The target is a DUF4367 domain-containing protein from Bacillota.

Target sequence: MNIKNISYPTPLDIVTDIENDNIDVCVELENGFSMTLVVTTPKNLLWYMNKENREYIEAGSVDIIVKSLTEDNIRMAIETYTENNAYWLKLYYVAGLGEGIFPIEQLDKIIQESLDLD

Starting antibody Fv, with heavy (HC) and light (LC) chains each numbered sequentially: VH: QVQLQQSGPRLVRPSQTLSLTCAISGDSIDFLTLAWSWIRQSPSRGLEWLGRTYYKEKWFDDYAVSVKSRITVNPDTSRNQFTLQLNSVTPEDTALYYCARGDNFRLERRGYFEYWGQGTLVTVSS VL: QSALTQPASVSGSPGQSITISCTGTSSDVVNLTYLSWYQQHPDKAPKVLLYEVSKRPSGVSSRFSGSKSGNTASLTISGLQAEDQADYHCSSLASNQRWVFGGGTKLTVL

Backbone model:
Amino acid sequence: MNIKNISYPTPLDIVTDIENDNIDVCVELENGFSMTLVVTTPKNLLWYMNKENREYIEAGSVDIIVKSLTEDNIRMAIETYTENNAYWLKLYYVAGLGEGIFPIEQLDKIIQESLDLD
Amino acid sequence: QVQLQQSGPRLVRPSQTLSLTCAISGDSIDFLTLAWSWIRQSPSRGLEWLGRTYYKEKWFDDYAVSVKSRITVNPDTSRNQFTLQLNSVTPEDTALYYCARGDNFRLERRGYFEYWGQGTLVTVSS
Amino acid sequence: QSALTQPASVSGSPGQSITISCTGTSSDVVNLTYLSWYQQHPDKAPKVLLYEVSKRPSGVSSRFSGSKSGNTASLTISGLQAEDQADYHCSSLASNQRWVFGGGTKLTVL
């Protein structure tokens, strides 16, 4: 599935340190799907953990990690998902667009009902 | 517990400057993950986000296109508060004004206004 | 015109489910990834019900659910109750780190 457009709700020209920041990046696909991703850097994750006194960050808290916030790095990272529609589904779900399939609370109920079978 | 307490005059004459203050308790205005907004509400336009300020190595602001030429949102770290200044007001600026806390960093929190001030009804008339 | 369009009013009876729509109508709202829903009772500030289309903050009833199809988000209220009578607003991230609200929907519980 091919990328139609990449746009920047967080304009790149306000990023003063491209190795230490996080931004929103909007991706439009040729089939009409669109999502906004959180793109960050390893230095920014460490900076955040130090400032907030956290020892870890949960999986799924960010969508894409690039060494520096350049258009090329961001495009290359997003393009890795174009090899297979299942990769786009994974990214789509992580970005919070998968609510209609099975929300977490509903999954807990389904799992408990399965455990109660004779 | 986070609280936003608003203050400022309720009557402003046309062409003057509307000024409101929002005092923050339970958070610091310069927390790097937060942003501080002004939102107003009128019967004709509903809720309208006006602008915000936030700290990220320096102070930044973003303003709605409709008021960009007239608005300033100012942080005051020494008093842990932020202000709205809206210049050259007209009766169309009559509204219920809210301050609100939003999110500036998107690891696990994205894009909503969790804490609101009590609201200040400002009337612009002569 | 608002960049997010909502119906002006909807109504339902206790126990029913109702749905309120929010549609992006401006190039400034490219998608609804950061779409939130607020409930507002008379003389009170808005209270967030959902964020990121379908995520529910702690303390919000599971009767409130959200979904998205194309450039339209939907808030569904199941098991409608009298206290659900309120105004409902959607909001979204727009270009250049701006935020926009829909025009609001008045829900009447009959």

All structures and binding outcomes here are computed predictions, with no experimental measurement behind them.

## Design 1: LC Thr33→Asp

Judged against the starting design, the LC Thr33→Asp variant's predicted hold on the target is looser. In CDR-L1, threonine rests against target Thr36 and hydrogen-bonds to its backbone. The variant has no reliable pose, but aspartate may suit this spot poorly because it adds a charge and lacks threonine's hydroxyl donor and methyl group. Threonine stays.

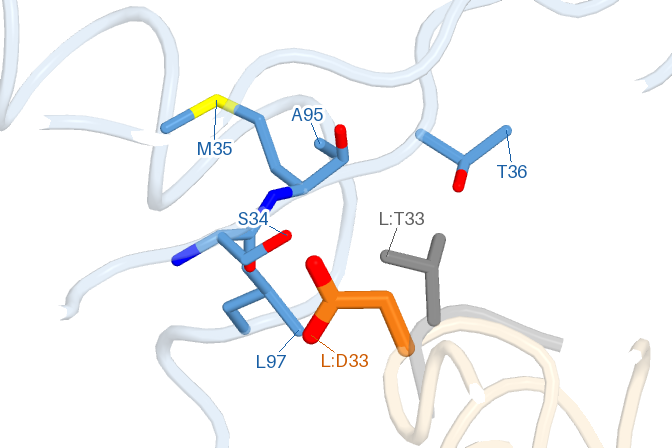
LC Thr33→Asp is overlaid on the earlier pose near target Ser34, Met35 and Thr36, with the old side chain gray, the new one orange and target residues blue. Here and below, any dashes link polar atoms that lie close in one sampled model; the text goes by what most predictions agree on, which may be fewer bonds.

## Design 2: HC Arg106→Pro and Leu107→Ile

The verdict on HC Arg106→Pro with HC Leu107→Ile is improved predicted binding. In CDR-H3, arginine forms a salt bridge with target Asp24 and lies against Asp24 and Val38. Proline gives up the bridge, keeps both neighbours and adds target Asn22 and Ile23. Isoleucine retains leucine's contacts with target Tyr48 and Val62, loses Leu45 and Ile57, and gains packing and a backbone hydrogen bond with Asn22.

A closer fit around target Asn22 may outweigh the lost salt bridge, though this comparison cannot divide the credit. Both replacements are carried forward.

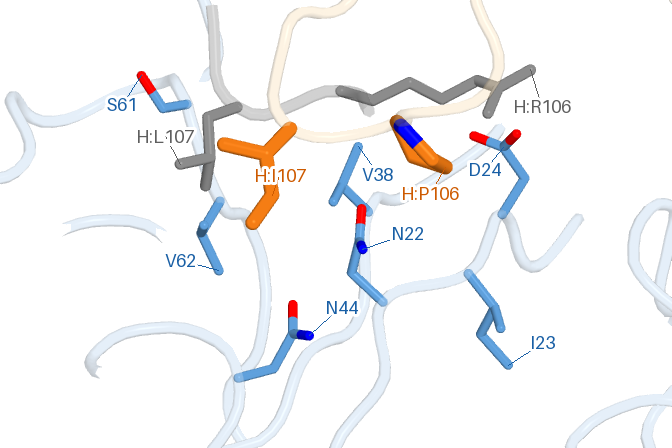
HC Arg106→Pro and Leu107→Ile are shown with target Asn22, Ile23, Asp24, Val38 and Val62.

## Design 3: LC Leu93→Ile

LC Leu93→Ile is flagged for a large predicted affinity loss. In the best design so far, this CDR-L3 leucine only grazes target Pro9 and Asp24, and the variant cannot be placed with confidence. Such light contacts do not explain the loss. Leucine is retained.

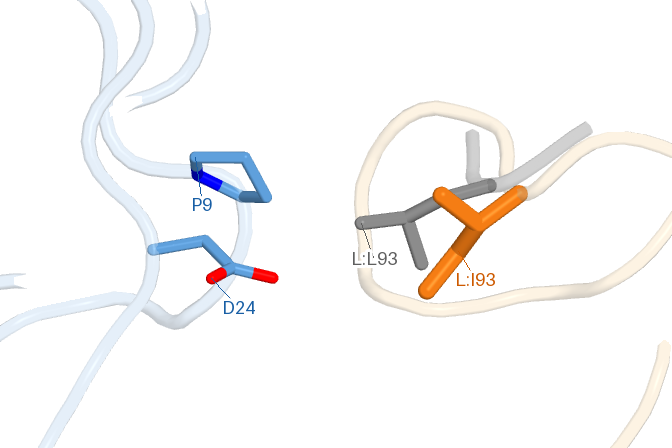
LC Leu93→Ile is shown beside target Pro9 and Asp24.

## Design 4: LC Leu93→Val

Compared with the best design so far, the LC Leu93→Val variant's modelled hold is far looser. Leucine's faint contact with target Pro9 and Asp24 again gives way to an uncertain pose. Valine and isoleucine both branch next to the backbone, so one inference is that this branching disturbs the loop's shape. Leucine stays.

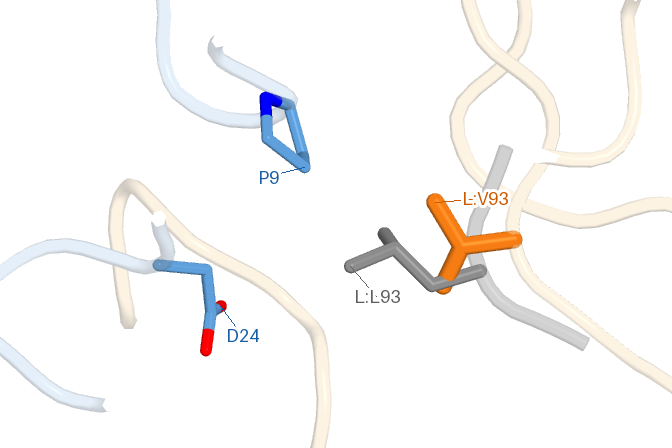
LC Leu93→Val is overlaid on the earlier pose near target Pro9 and Asp24.

## Design 5: LC Tyr34→Leu

The verdict on LC Tyr34→Leu is greatly reduced predicted binding. This CDR-L1 tyrosine sits against target Thr36 in the best design so far, and in the starting design it also hydrogen-bonds to target Asp24. The variant yields no dependable pose. Leucine has neither the flat ring nor the hydroxyl, and either could matter on this polar strand surface. Tyrosine is kept.

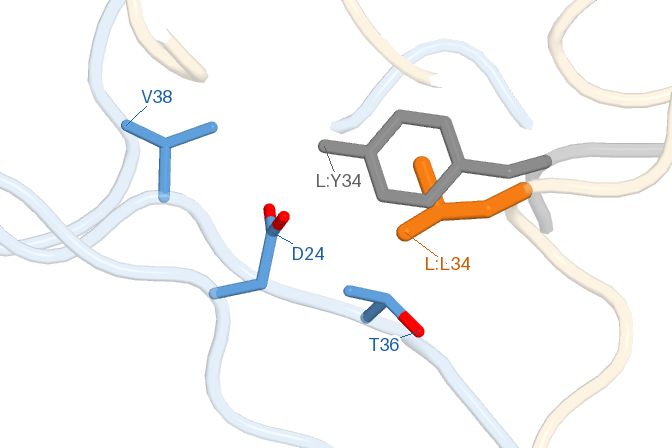
LC Tyr34→Leu is shown with target Asp24, Thr36 and Val38.

## Design 6: HC Arg109→Ala

HC Arg109→Ala is flagged for a large loss in computed affinity. This CDR-H3 arginine has no persistent target contact in the best design so far, and the alanine variant's placement is uncertain, so the contacts leave the result unexplained. Arginine remains.

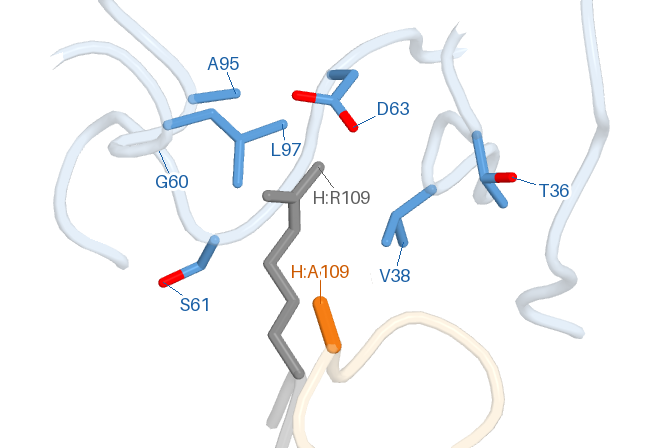
HC Arg109→Ala is overlaid on the earlier pose near target Val38, Ser61 and Asp63.

## Design 7: HC Lys56→His and LC Glu52→Asp

Against the best design so far, the variant with HC Lys56→His and LC Glu52→Asp has a far looser predicted hold. The CDR-H2 lysine forms a salt bridge with target Asp21, while the CDR-L2 glutamate has no consistent target partner. No trustworthy pose emerges for the variant. Histidine, shorter and mostly neutral, would probably weaken the bridge, but the LC replacement may also contribute. Neither is kept.

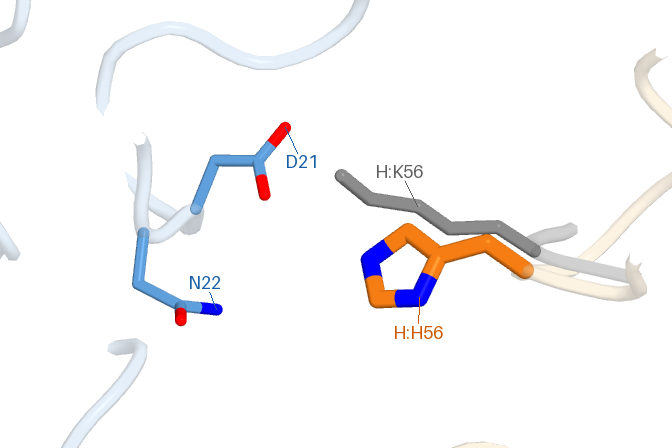
HC Lys56→His is overlaid on the earlier pose beside target Asp21 and Asn22.

## Design 8: LC Gln97→Leu

The verdict on LC Gln97→Leu is sharply reduced binding in the prediction. In the best design so far, this CDR-L3 glutamine touches target Thr10, and its backbone hydrogen-bonds to that of target Pro9. The variant has no reliable pose. Leucine could make the same backbone bond, so its branched, nonpolar side chain may be the difficulty. The replacement is dropped.

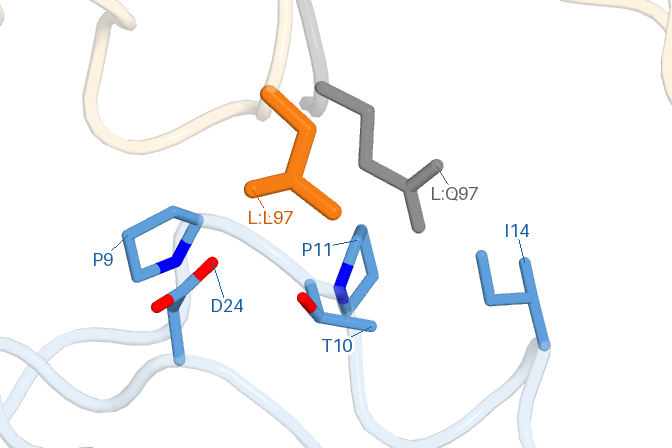
LC Gln97→Leu is overlaid on the earlier pose near target Pro9, Thr10 and Pro11.

## Design 9: LC Gln97→Gly

LC Gln97→Gly is flagged for a predicted affinity gain over the best design so far. Glycine only brushes target Pro9, giving up glutamine's backbone bond and its contact with target Thr10. LC Asn96 also loses a backbone bond to target Pro9, and LC Val30 leaves target Cys26. In exchange, HC Phe60 settles against target Ile14.

A small, flexible residue may let the antibody shift toward this hydrophobic contact, so a replacement's effects can reach into the other chain. Glycine is carried forward.

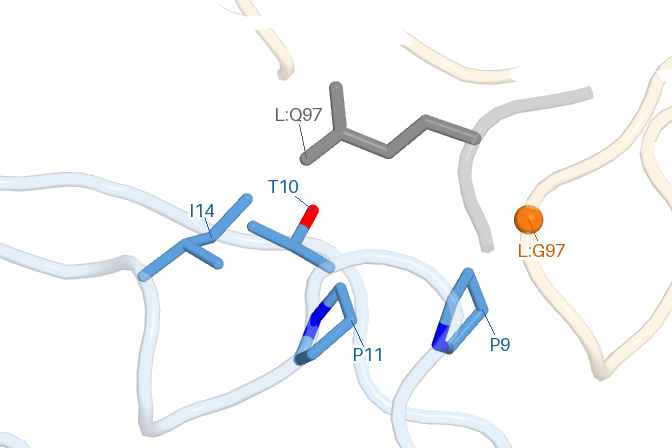
LC Gln97→Gly is shown with target Pro9, Thr10, Pro11 and Ile14.

## Design 10: LC Asn31→Tyr and Thr33→Trp

Judged against the best design so far, the variant with LC Asn31→Tyr and LC Thr33→Trp is expected to hold far more loosely. Asparagine hydrogen-bonds to target Ser34 and Thr36 and lies along Ser34 and Met35, while threonine bonds to the target Thr36 backbone. The variant cannot be placed reliably. Large aromatic groups plausibly disrupt this close polar fit, though their effects cannot be separated. Both are dropped.

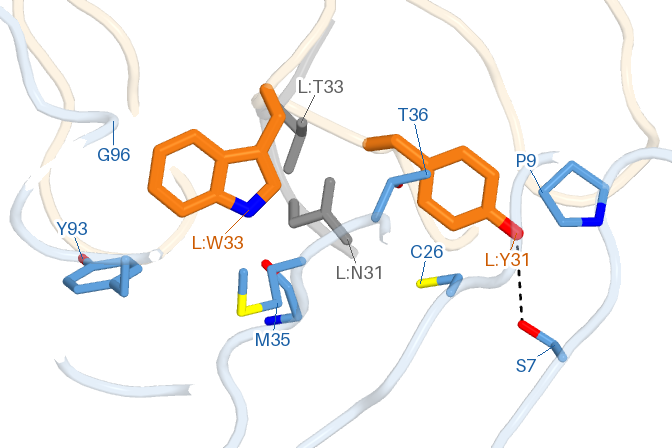
LC Asn31→Tyr and Thr33→Trp are shown near target Ser34, Met35 and Thr36.

## Design 11: HC Gly111→Arg

The verdict on HC Gly111→Arg is improved predicted binding over the best design so far. This CDR-H3 glycine has no lasting target contact, whereas arginine reaches target Asp24 and forms a salt bridge. LC Leu93 loses its contact with target Pro9. The gain probably comes from giving target Asp24 a positive partner again, a role HC Arg106 fills in the starting design. Arginine is carried forward.

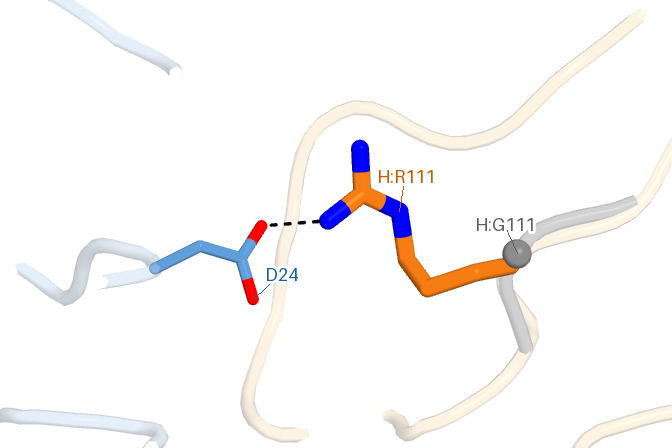
HC Gly111→Arg is shown with target Asp24.

## Design 12: HC Arg109→Gln and LC Gly97→Glu

HC Arg109→Gln with LC Gly97→Glu is flagged for a large predicted affinity loss. In the best design so far, HC Arg109 now forms a salt bridge with target Asp63, rests on target Ser61 and hydrogen-bonds to its backbone. Glutamine trades these for contact with target Val38.

Where glycine skims target Pro9, glutamate makes a backbone bond to it, and also touches and hydrogen-bonds to target Thr10. However, its charge lies near target Asp24, and HC Glu57 approaches target Asp17. The lost bridge and these repulsions may together outweigh the new bonds. Neither replacement is kept.

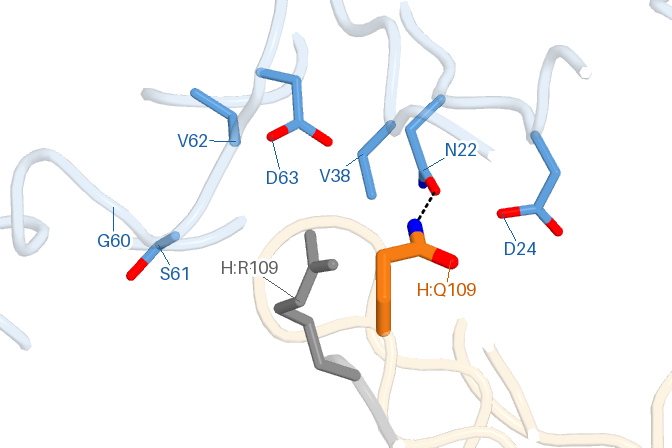
HC Arg109→Gln is shown with target Val38, Ser61 and Asp63.

## Design 13: LC Val30→Phe and Gly97→Leu

Relative to the best design so far, the computed hold with LC Val30→Phe and LC Gly97→Leu is far looser. The CDR-L1 valine sits against target Glu28, while phenylalanine merely grazes target Thr36. Leucine meets target Pro9 more fully than glycine does, and HC Glu108 gains a hydrogen bond to target Tyr48.

However, HC Phe60 leaves target Ile14, and LC Lys68 loses its packing and backbone bond with target Leu97. Added bulk at either position may displace the antibody. Both replacements are dropped.

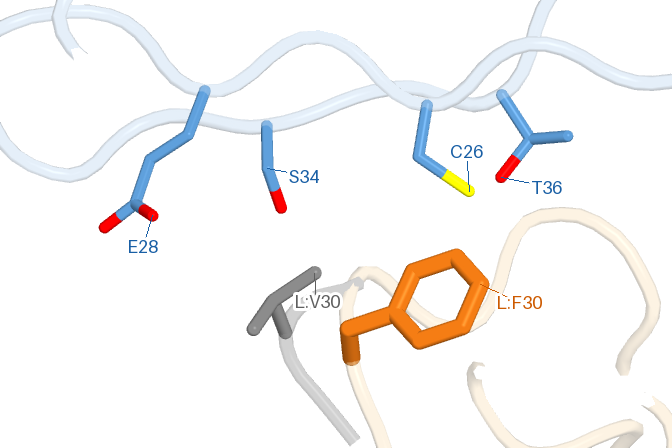
LC Val30→Phe is shown with target Cys26, Glu28, Ser34 and Thr36.

## Design 14: HC Ile107→Leu

The verdict on HC Ile107→Leu is essentially unchanged predicted binding. Leucine keeps the backbone bond to target Asn22 and the contacts with Asn22, Tyr48 and Val62. It adds target Leu45 and Ser61, and HC Glu108 hydrogen-bonds to target Tyr48, without evident benefit.

This reversal suggests that HC Pro106 accounts for most of the gain in design 2, although the background has since changed. The best design so far keeps isoleucine.

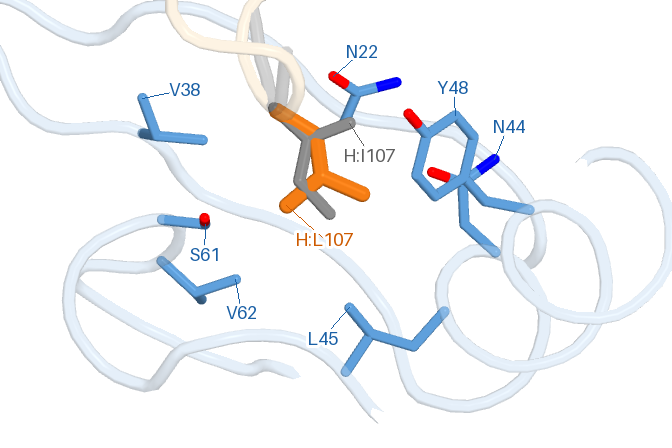
HC Ile107→Leu is shown with target Asn22, Leu45, Tyr48, Ser61 and Val62.

## What this target wants from a binder

The best design overall is design 11, predicted to bind far better than the start. It carries HC Arg106→Pro, HC Leu107→Ile, HC Gly111→Arg and LC Gln97→Gly.

Final sequence: VH: QVQLQQSGPRLVRPSQTLSLTCAISGDSIDFLTLAWSWIRQSPSRGLEWLGRTYYKEKWFDDYAVSVKSRITVNPDTSRNQFTLQLNSVTPEDTALYYCARGDNFPIERRRYFEYWGQGTLVTVSS VL: QSALTQPASVSGSPGQSITISCTGTSSDVVNLTYLSWYQQHPDKAPKVLLYEVSKRPSGVSSRFSGSKSGNTASLTISGLQAEDQADYHCSSLASNGRWVFGGGTKLTVL

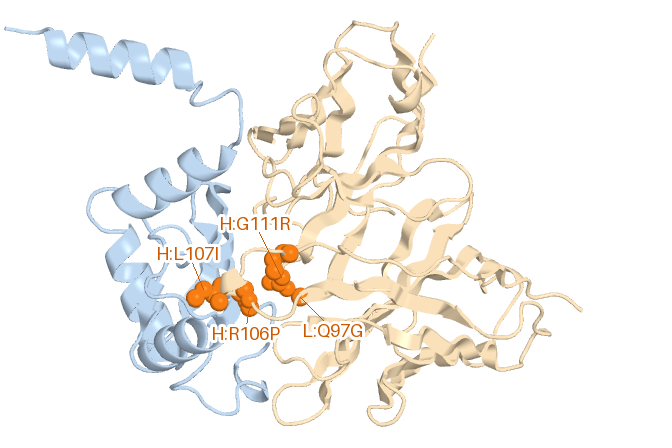
The whole final complex shows the target in pale blue and the binder in pale orange, with side chains that differ from the start as orange spheres.

The predictions favor a nonpolar CDR-H3 core with positive charges around it. HC Phe105 covers target Trp47 and Tyr48, HC Pro106 fits against target Asn22 through Asp24 and Val38, and either isoleucine or leucine serves at HC position 107. HC Lys56, Arg109 and Arg111 pair with target Asp21, Asp63 and Asp24, respectively.

On the LC, they favor small hydrogen-bonding residues, Asn31 and Thr33, along target Ser34 through Thr36, with LC Tyr34 reaching target Asp24. They also favor leucine at LC position 93 and glycine at 97, the latter accompanied by HC Phe60 against target Ile14. Support for keeping HC Lys56, LC Val30 and LC Asn31 is less direct, since each is replaced only in a pair.

The predictions disfavor removing those positive charges, placing acidic residues near the target's aspartates or at LC position 33, and adding aromatic bulk to CDR-L1. They also disfavor isoleucine or valine at LC position 93, and leucine at LC position 34 or 97.